Target, the protein component of ribonuclease P from Armatimonadota (possibly a single domain of it): MLPRYARLKRNRDFRAVYARRRSFHGGVLMLYVRPRTAAERSQGLTAPRFGFVISKKVSKRANIRNRIKRRLREICRLHVLTKMRTDAAVDVMIVARTSATDANFSRLMADVESLGRQAGLF

Starting binder, a nanobody (VHH): QVQLVESGGGLVQPGGSLRLSCVASGFTDNDYSMNWFRQAPGKEREFVAGVLWSSGTTYYADSVKGRFTVSRDDAKNTVYLQMNSLKPEDTGVYYCKRVDLRTFESLWGQGTQVTVSS

The two are predicted to dock like this:
């Protein structure tokens, strides 16, 4: 499970991460990156934070959406946060595409790895 | 101001080789990555390979590991994709993509066609 300090929590923080210019497309996932502002860094807000968005368009069943979210949190904890550049002061949002409904763990992992590389996170 | 121009595409037989080039102009720093993508007809663009410019660190999609090699020439501001052991499944338009590692913004080239067919 991701540490509490590594989670995006507020609705406004999620909205601040969305930008087409900083989006990265995978087969079943999208990734968005927002760099921390100079003001945020000067306040000591430098640790990476992760948010996960699985909409009802992916599945209307909450148990399926929650399973995808748990898998993505585990992948980020074990394979992204541990590999990230130490100077990466960013907010990262991972959004499930509708094709993610039937994606197994391995497919989610492959997409997260590819998107992290493309974005220069590790 | 900033431009990416791909070249080197063409028709090649299965098992053949091809080298793509992507020339970048208008950049003055090294804090970016250069990435190759491809798009087969009727499919979405997919990641192929890339390099972190400052360190030279390269990375590859599983489907091309061992067959494709990314390299760079700093003097020419050029990234290359050496494609060996080509398969019909490698057919598509190949795009170069630059990612600014400070802003995380992306820029795409126009693409070059690669066709693997007998």

The site combines nonpolar side chains with many basic ones. The target's strands supply Arg22, Phe24, Val33, Pro35 and Val90, its helices Arg21, Arg41, Lys83 and Arg117 to Ala119, and its loops Arg85, Ala88 and Gly120 to Phe122. Numbering is sequential along each chain and follows no antibody scheme.

At the start, the binder's CDR3 lies against the strand residues and Arg21. From the binder's framework, Phe37 and Phe47 rest on target Gln118, and Glu44 pairs with target Arg97. All structures and effects described here are computed predictions that have not been checked by measurement.

## Mutant 1: Arg102Leu

Arg102 in the binder's CDR3 only grazes target Pro35. For the Arg102Leu variant, predicted affinity falls sharply relative to the parent sequence, meaning the best design so far. No reliable bound arrangement emerges, and the faint original contact does not explain so large a loss. The mutation is dropped.

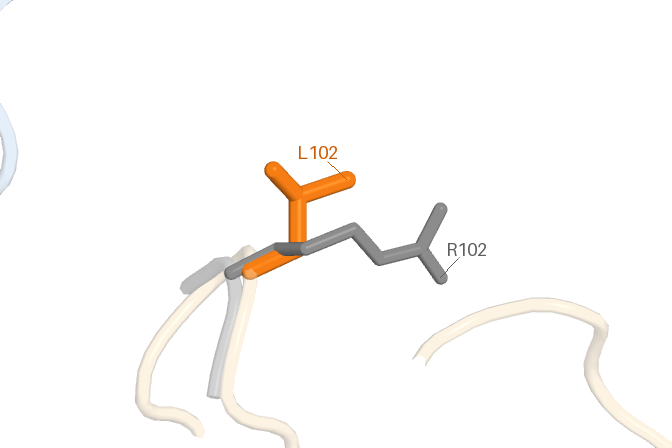
Arg102Leu laid onto the parent's pose, with the old side chain gray and the new one orange; target residues, blue in close-ups, are too distant to be drawn here. Throughout, dashed lines are the polar contacts of just the one model drawn; the description keeps to bonds found in a majority of the models.

## Mutant 2: Tyr59Gly

Tyr59Gly removes a CDR2 ring that lies against target Arg117. Predicted binding is greatly diminished, and the parent sequence stands. The mutant cannot be placed with confidence. Glycine offers the arginine no side chain to rest on and may also loosen the backbone.

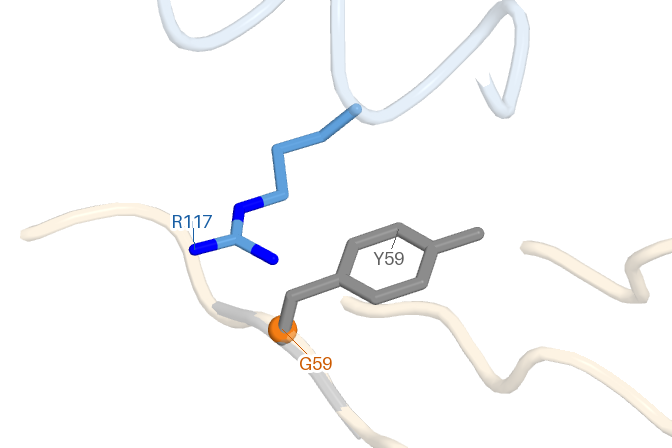
Tyr59Gly laid onto the parent's pose, with target Arg117.

## Mutant 3: Ser106Pro

Ser106 in CDR3 shares a backbone-to-backbone hydrogen bond with target Arg21. Set against the parent sequence, Ser106Pro is far inferior in computed binding, so serine stays. No dependable pose is found. Proline lacks an amide hydrogen and restricts the backbone, either of which could disrupt that pairing.

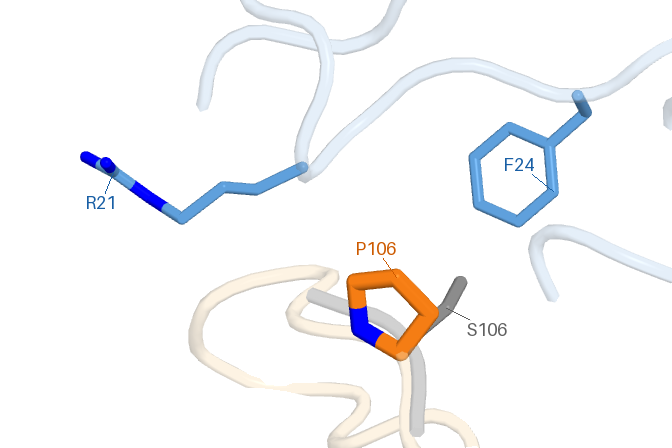
Ser106Pro laid onto the parent's pose, with target Arg21 and Phe24.

## Mutant 4: Leu52Tyr + Thr103Ser + Phe104Tyr

Leu52 in CDR2 has no lasting target contact. In CDR3, Thr103 brushes target Arg22 and Pro35, while Phe104 sits against target Arg22, Val33, Pro35, Val90 and Ala119. The predicted effect of Leu52Tyr + Thr103Ser + Phe104Tyr on binding is strongly favorable, and all three mutations enter the parent sequence.

The binder shifts, bringing Tyr104 against target Val90, Gly120 and Leu121. Tyr52 lightly meets target Lys83, Leu121 and Phe122, and Ser103 keeps threonine's faint contacts. Binder Asp31 gains a salt bridge to target Arg85, binder Lys97 hydrogen-bonds to the backbone of target Gln118, and binder Phe47 moves from Gln118 to Arg117. The binder's Glu44 salt bridge and Tyr59 packing are lost. The gain may come from this general reseating, and no single mutation can be credited.

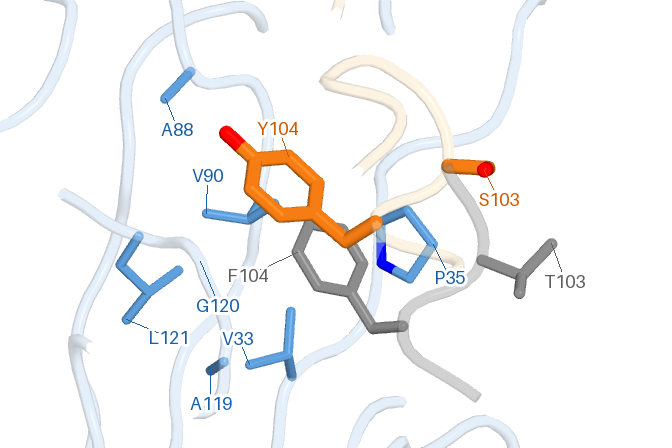
Phe104Tyr + Thr103Ser, with target residues including Val33, Pro35, Val90, Gly120 and Leu121.

## Mutant 5: Tyr104Leu

The binder's Tyr104 now rests on target Val90, Gly120 and Leu121. When Tyr104Leu is applied, binding is expected to weaken greatly, so tyrosine is kept. The mutant has no convincing placement. Leucine is nonpolar but shorter and branched, which suggests that this patch needs the reach or flat shape of a ring.

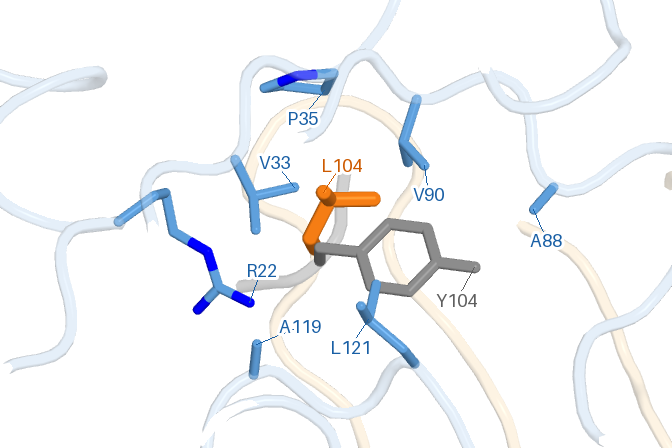
Tyr104Leu, with target residues including Val33, Pro35, Val90 and Leu121.

## Mutant 6: Asp31Ser

Asp31 in CDR1 forms a salt bridge with target Arg85. For the Asp31Ser variant, modelled affinity falls, and the parent sequence is retained.

Ser31 makes no steady contact, and the pose shifts. Binder Val99 and Tyr104 leave target Gly120, and Tyr104 hydrogen-bonds to Arg85. Binder Tyr59 gains packing on target Arg117, and binder Glu105 a salt bridge to target Arg21. The acid may help hold the parent's orientation.

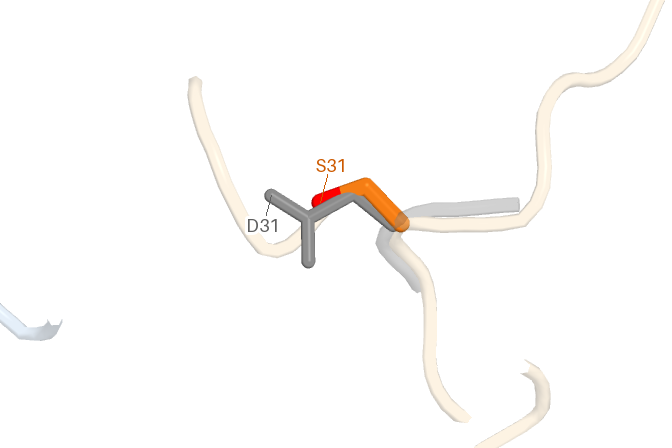
Asp31Ser, with the parent laid onto the new pose and no target residue near enough to draw.

## Mutant 7: Leu101Gly + Arg102His + Tyr104Ile

In CDR3, Leu101 lies against target Arg85, Arg102 skims target Pro35 and Arg41, and Tyr104 covers target Val90, Gly120 and Leu121. With Leu101Gly + Arg102His + Tyr104Ile, predicted binding is much diminished, and none of the three is kept. No trustworthy pose results. Losing the ring at 104 could be enough, as with leucine, but the effects cannot be separated.

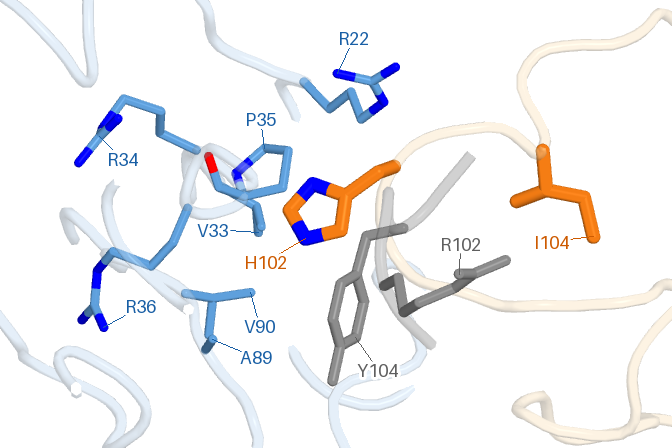
Tyr104Ile + Arg102His laid onto the parent's pose, with target residues including Arg22, Val33, Pro35 and Val90.

## Mutant 8: Glu105Gln

Glu105 in CDR3 lies along target Arg22 and forms a salt bridge with it. Compared with the parent sequence, Glu105Gln is far inferior in predicted binding and is discarded. The binder takes a different pose, in which Gln105 hydrogen-bonds to target Thr46. Glutamine keeps the size but removes the charge, though the penalty may reflect the whole rearrangement more than one lost ion pair.

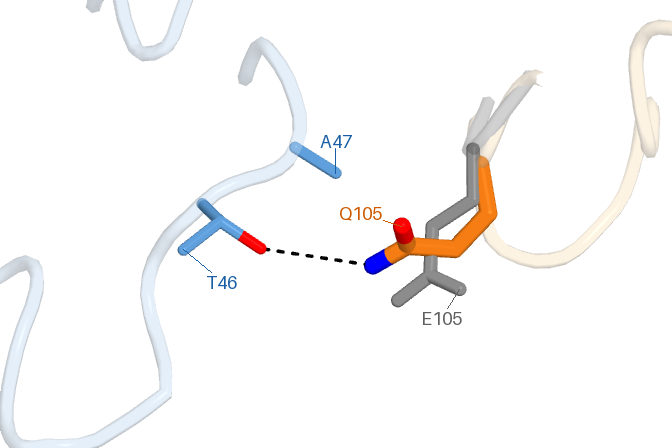
Glu105Gln, with the parent laid onto the new pose beside target Thr46 and Ala47.

## Mutant 9: Tyr59Trp

In the current parent, binder Tyr59 makes only glancing contact with target Arg117 and Phe122. The computed effect of Tyr59Trp on binding is unfavorable, so tyrosine remains. Trp59 does settle against target Lys83 and Arg117, and these added contacts leave the decline unexplained.

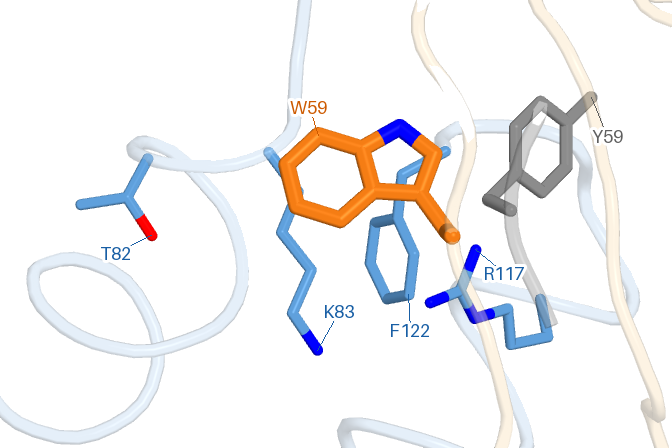
Tyr59Trp, with target Thr82, Lys83, Arg117 and Phe122.

## Mutant 10: Asp31Asn

Asp31Asn replaces the CDR1 partner of target Arg85 with a neutral side chain of similar shape. Binding is expected to weaken, and aspartate stays.

Asn31 has no lasting contact. The binder shifts much as it does with serine: Val99 leaves target Gly120, and Tyr104 trades target Gly120 and Leu121 for a hydrogen bond to Arg85. Two neutral replacements behaving alike suggest that the charge is what helps.

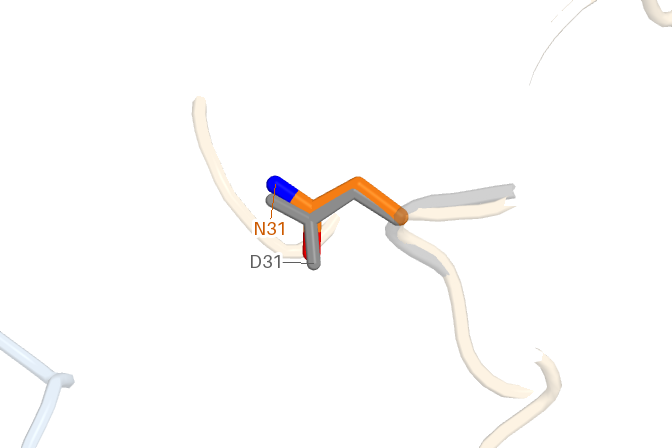
Asp31Asn, with the parent laid onto the new pose and no target residue within drawing range.

## Mutant 11: Tyr104Ala

Tyr104Ala cuts the binder side chain lying on target Val90, Gly120 and Leu121 down to a methyl group. Predicted affinity falls relative to the parent sequence, which is kept. The binder adopts another pose, with Ala104 against target Leu81. Alanine is probably too small to anchor CDR3 on the original patch.

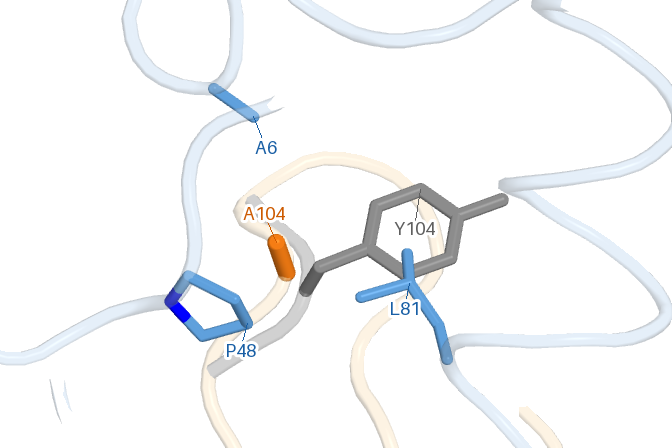
Tyr104Ala, with the parent laid onto the new pose beside target Ala6, Pro48 and Leu81.

## Mutant 12: Tyr32His

Tyr32 in CDR1 has no consistent contact with the target. In the Tyr32His mutant, predicted binding is enhanced, and the mutation joins the parent sequence.

His32 makes no steady contact either. Elsewhere, binder Phe37 gains packing on target Arg117, while binder Asp31 loses its salt bridge to target Arg85, so that bridge appears not to be essential. An indirect effect on loop shape is possible, but the contacts give no clear explanation.

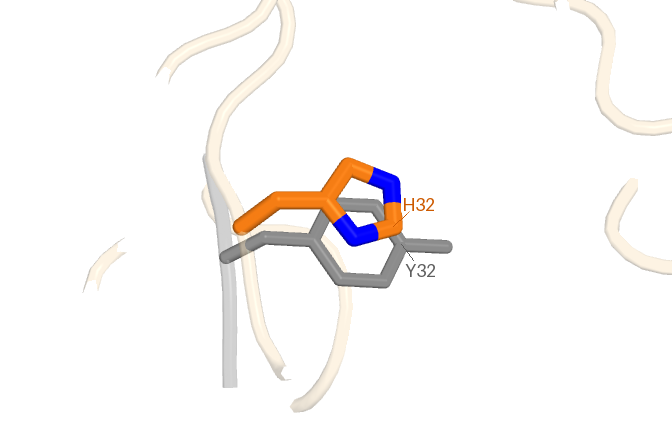
Tyr32His, with no target residue close enough to show.

## Mutant 13: Tyr52Ser + Leu101Phe + Tyr104Phe

Binder Tyr52 and Leu101 both lean on target Arg85, and Tyr104 contacts target Val33, Val90, Gly120 and Leu121. Set against the parent sequence, Tyr52Ser + Leu101Phe + Tyr104Phe is far inferior in modelled binding and is not carried forward. Its placement is uncertain. Disturbed packing around Arg85, loss of the hydroxyl at 104, or both could be responsible.

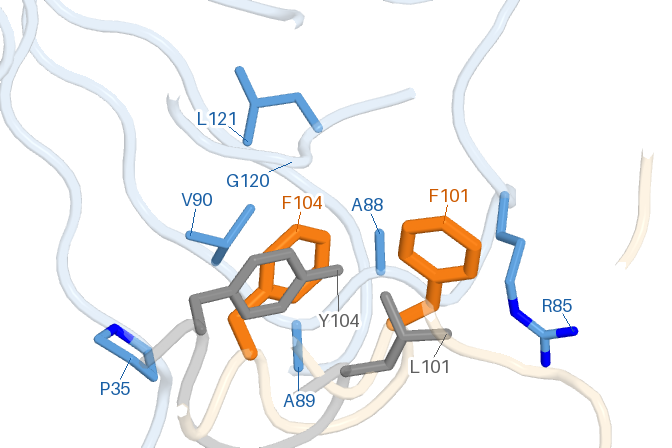
Tyr104Phe + Leu101Phe, with target residues including Arg85, Val90, Gly120 and Leu121.

## Mutant 14: Tyr59Arg

Tyr59 in CDR2 now only just reaches target Arg117. The predicted effect of Tyr59Arg on binding is favorable, and this mutant becomes the parent sequence.

Arg59 lies against target Phe122, and the salt bridge from binder Asp31 to target Arg85 returns. Arginine's long chain and flat, charged tip suit an aromatic neighbor, which may outweigh the like charge of target Arg117 close by. Glycine lacks that reach, and rigid tryptophan meets Lys83 and Arg117 instead.

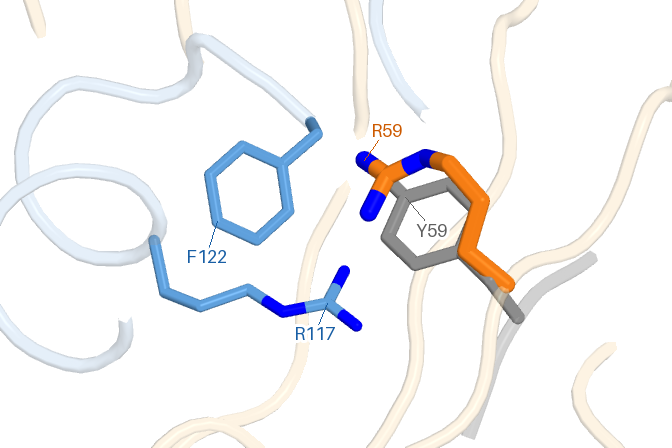
Tyr59Arg, with target Arg117 and Phe122.

## Mutant 15: Arg102Ser + Ser103Thr + Tyr104Ala

In CDR3, Arg102 rests against target Arg41 despite their shared charge, Ser103 grazes target Arg22 and Pro35, and Tyr104 sits on target Val33, Val90 and Leu121. When Arg102Ser + Ser103Thr + Tyr104Ala is applied, binding is expected to weaken severely, and the parent sequence stands. No reliable complex is obtained. Tyr104Ala, unfavorable alone in an earlier parent, probably contributes, while the share of the other two is unknown.

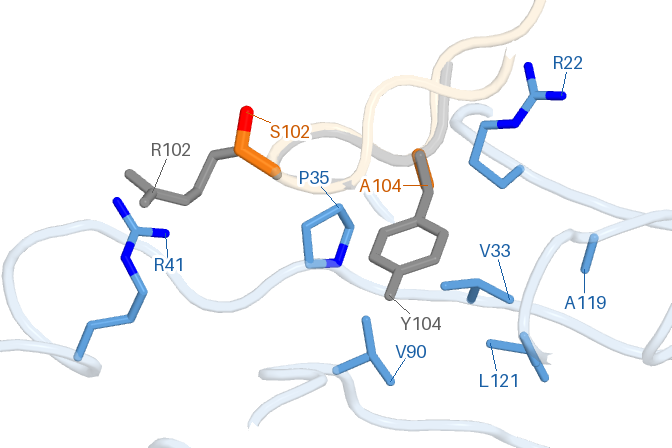
Tyr104Ala + Arg102Ser laid onto the parent's pose, with target residues including Val33, Arg41, Val90 and Leu121.

## Mutant 16: Glu105Trp

In this parent, binder Glu105 forms its salt bridge with target Arg21. For the Glu105Trp variant, predicted affinity stays about level, and glutamate is retained.

Trp105 merely brushes target Arg22. The salt bridge therefore seems dispensable here, and charge alone cannot account for both this result and Glu105Gln. The two mutants have different parents, and the contacts do not resolve the contrast.

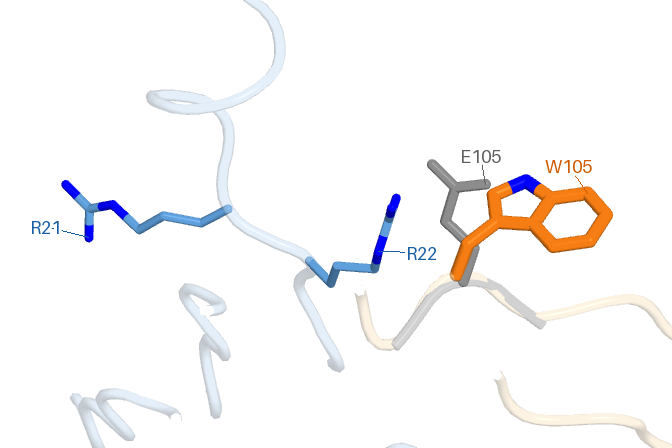
Glu105Trp, with target Arg21 and Arg22.

## Mutant 17: Tyr104Val

Tyr104Val puts a short, branched side chain where the binder's ring meets target Val33, Val90 and Leu121. Its computed binding is far inferior to that of the parent sequence, so tyrosine stays. The pose shifts, leaving Val104 on target Arg22, Val33 and Pro35. Valine apparently reaches one side of the nonpolar patch but cannot span it to Val90 and Leu121.

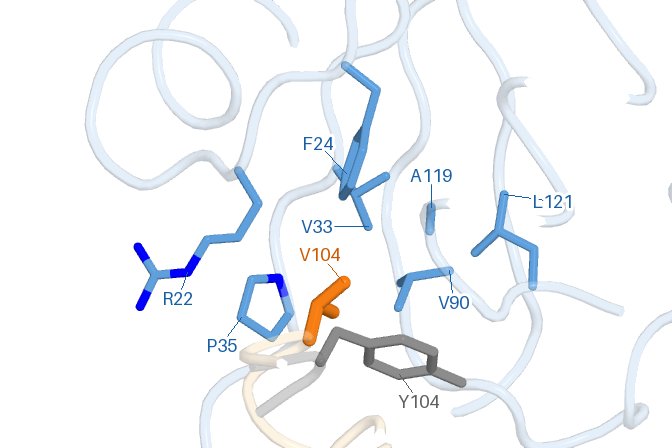
Tyr104Val, with target residues including Arg22, Val33, Pro35, Val90 and Leu121.

## Final design and target preferences

The best design is mutant 14, which carries Tyr32His + Leu52Tyr + Tyr59Arg + Thr103Ser + Phe104Tyr. It has a confidently modelled interface and is predicted to bind far better than the starting nanobody.

Final sequence: QVQLVESGGGLVQPGGSLRLSCVASGFTDNDHSMNWFRQAPGKEREFVAGVYWSSGTTRYADSVKGRFTVSRDDAKNTVYLQMNSLKPEDTGVYYCKRVDLRSYESLWGQGTQVTVSS

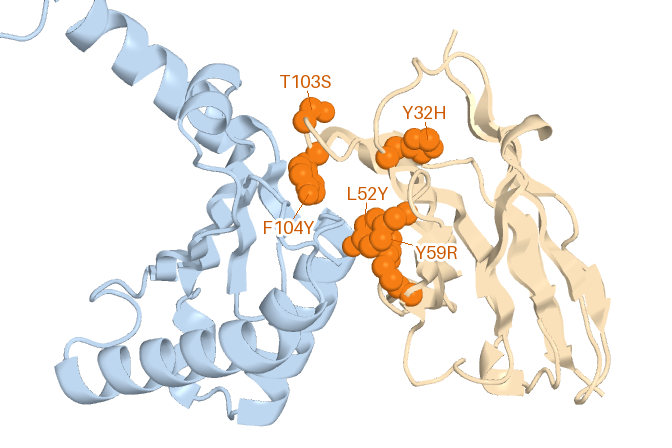
The whole final complex, with the target pale blue, the binder pale orange and the side chains that differ from the start as orange spheres.

The predictions most consistently favor tyrosine at binder position 104, spanning target Val33, Val90 and Leu121, although the value of its hydroxyl is never tested alone. They also favor aspartate at 31 opposite target Arg85, arginine at 59 against target Phe122, and histidine over tyrosine at 32 for reasons that remain unclear.

Other binder residues support the modelled interface without being tested singly in this pose. Phe37 and Phe47 meet target Arg117, and Phe37 and Lys97 engage target Gln118. Tyr52, Val99 and Arg102 lie on target Arg85, Gly120 and Arg41, respectively. At binder position 105, glutamate pairs with target Arg21, but tryptophan does about as well.

The predictions argue against small or aliphatic side chains at binder position 104, serine or asparagine at 31, tryptophan at 59 and glutamine at 105. In the starting design they also disfavor glycine at 59, leucine at 102 and proline at 106. Although the site is rich in arginine, it appears to accept a positive binder side chain where that side chain also packs well.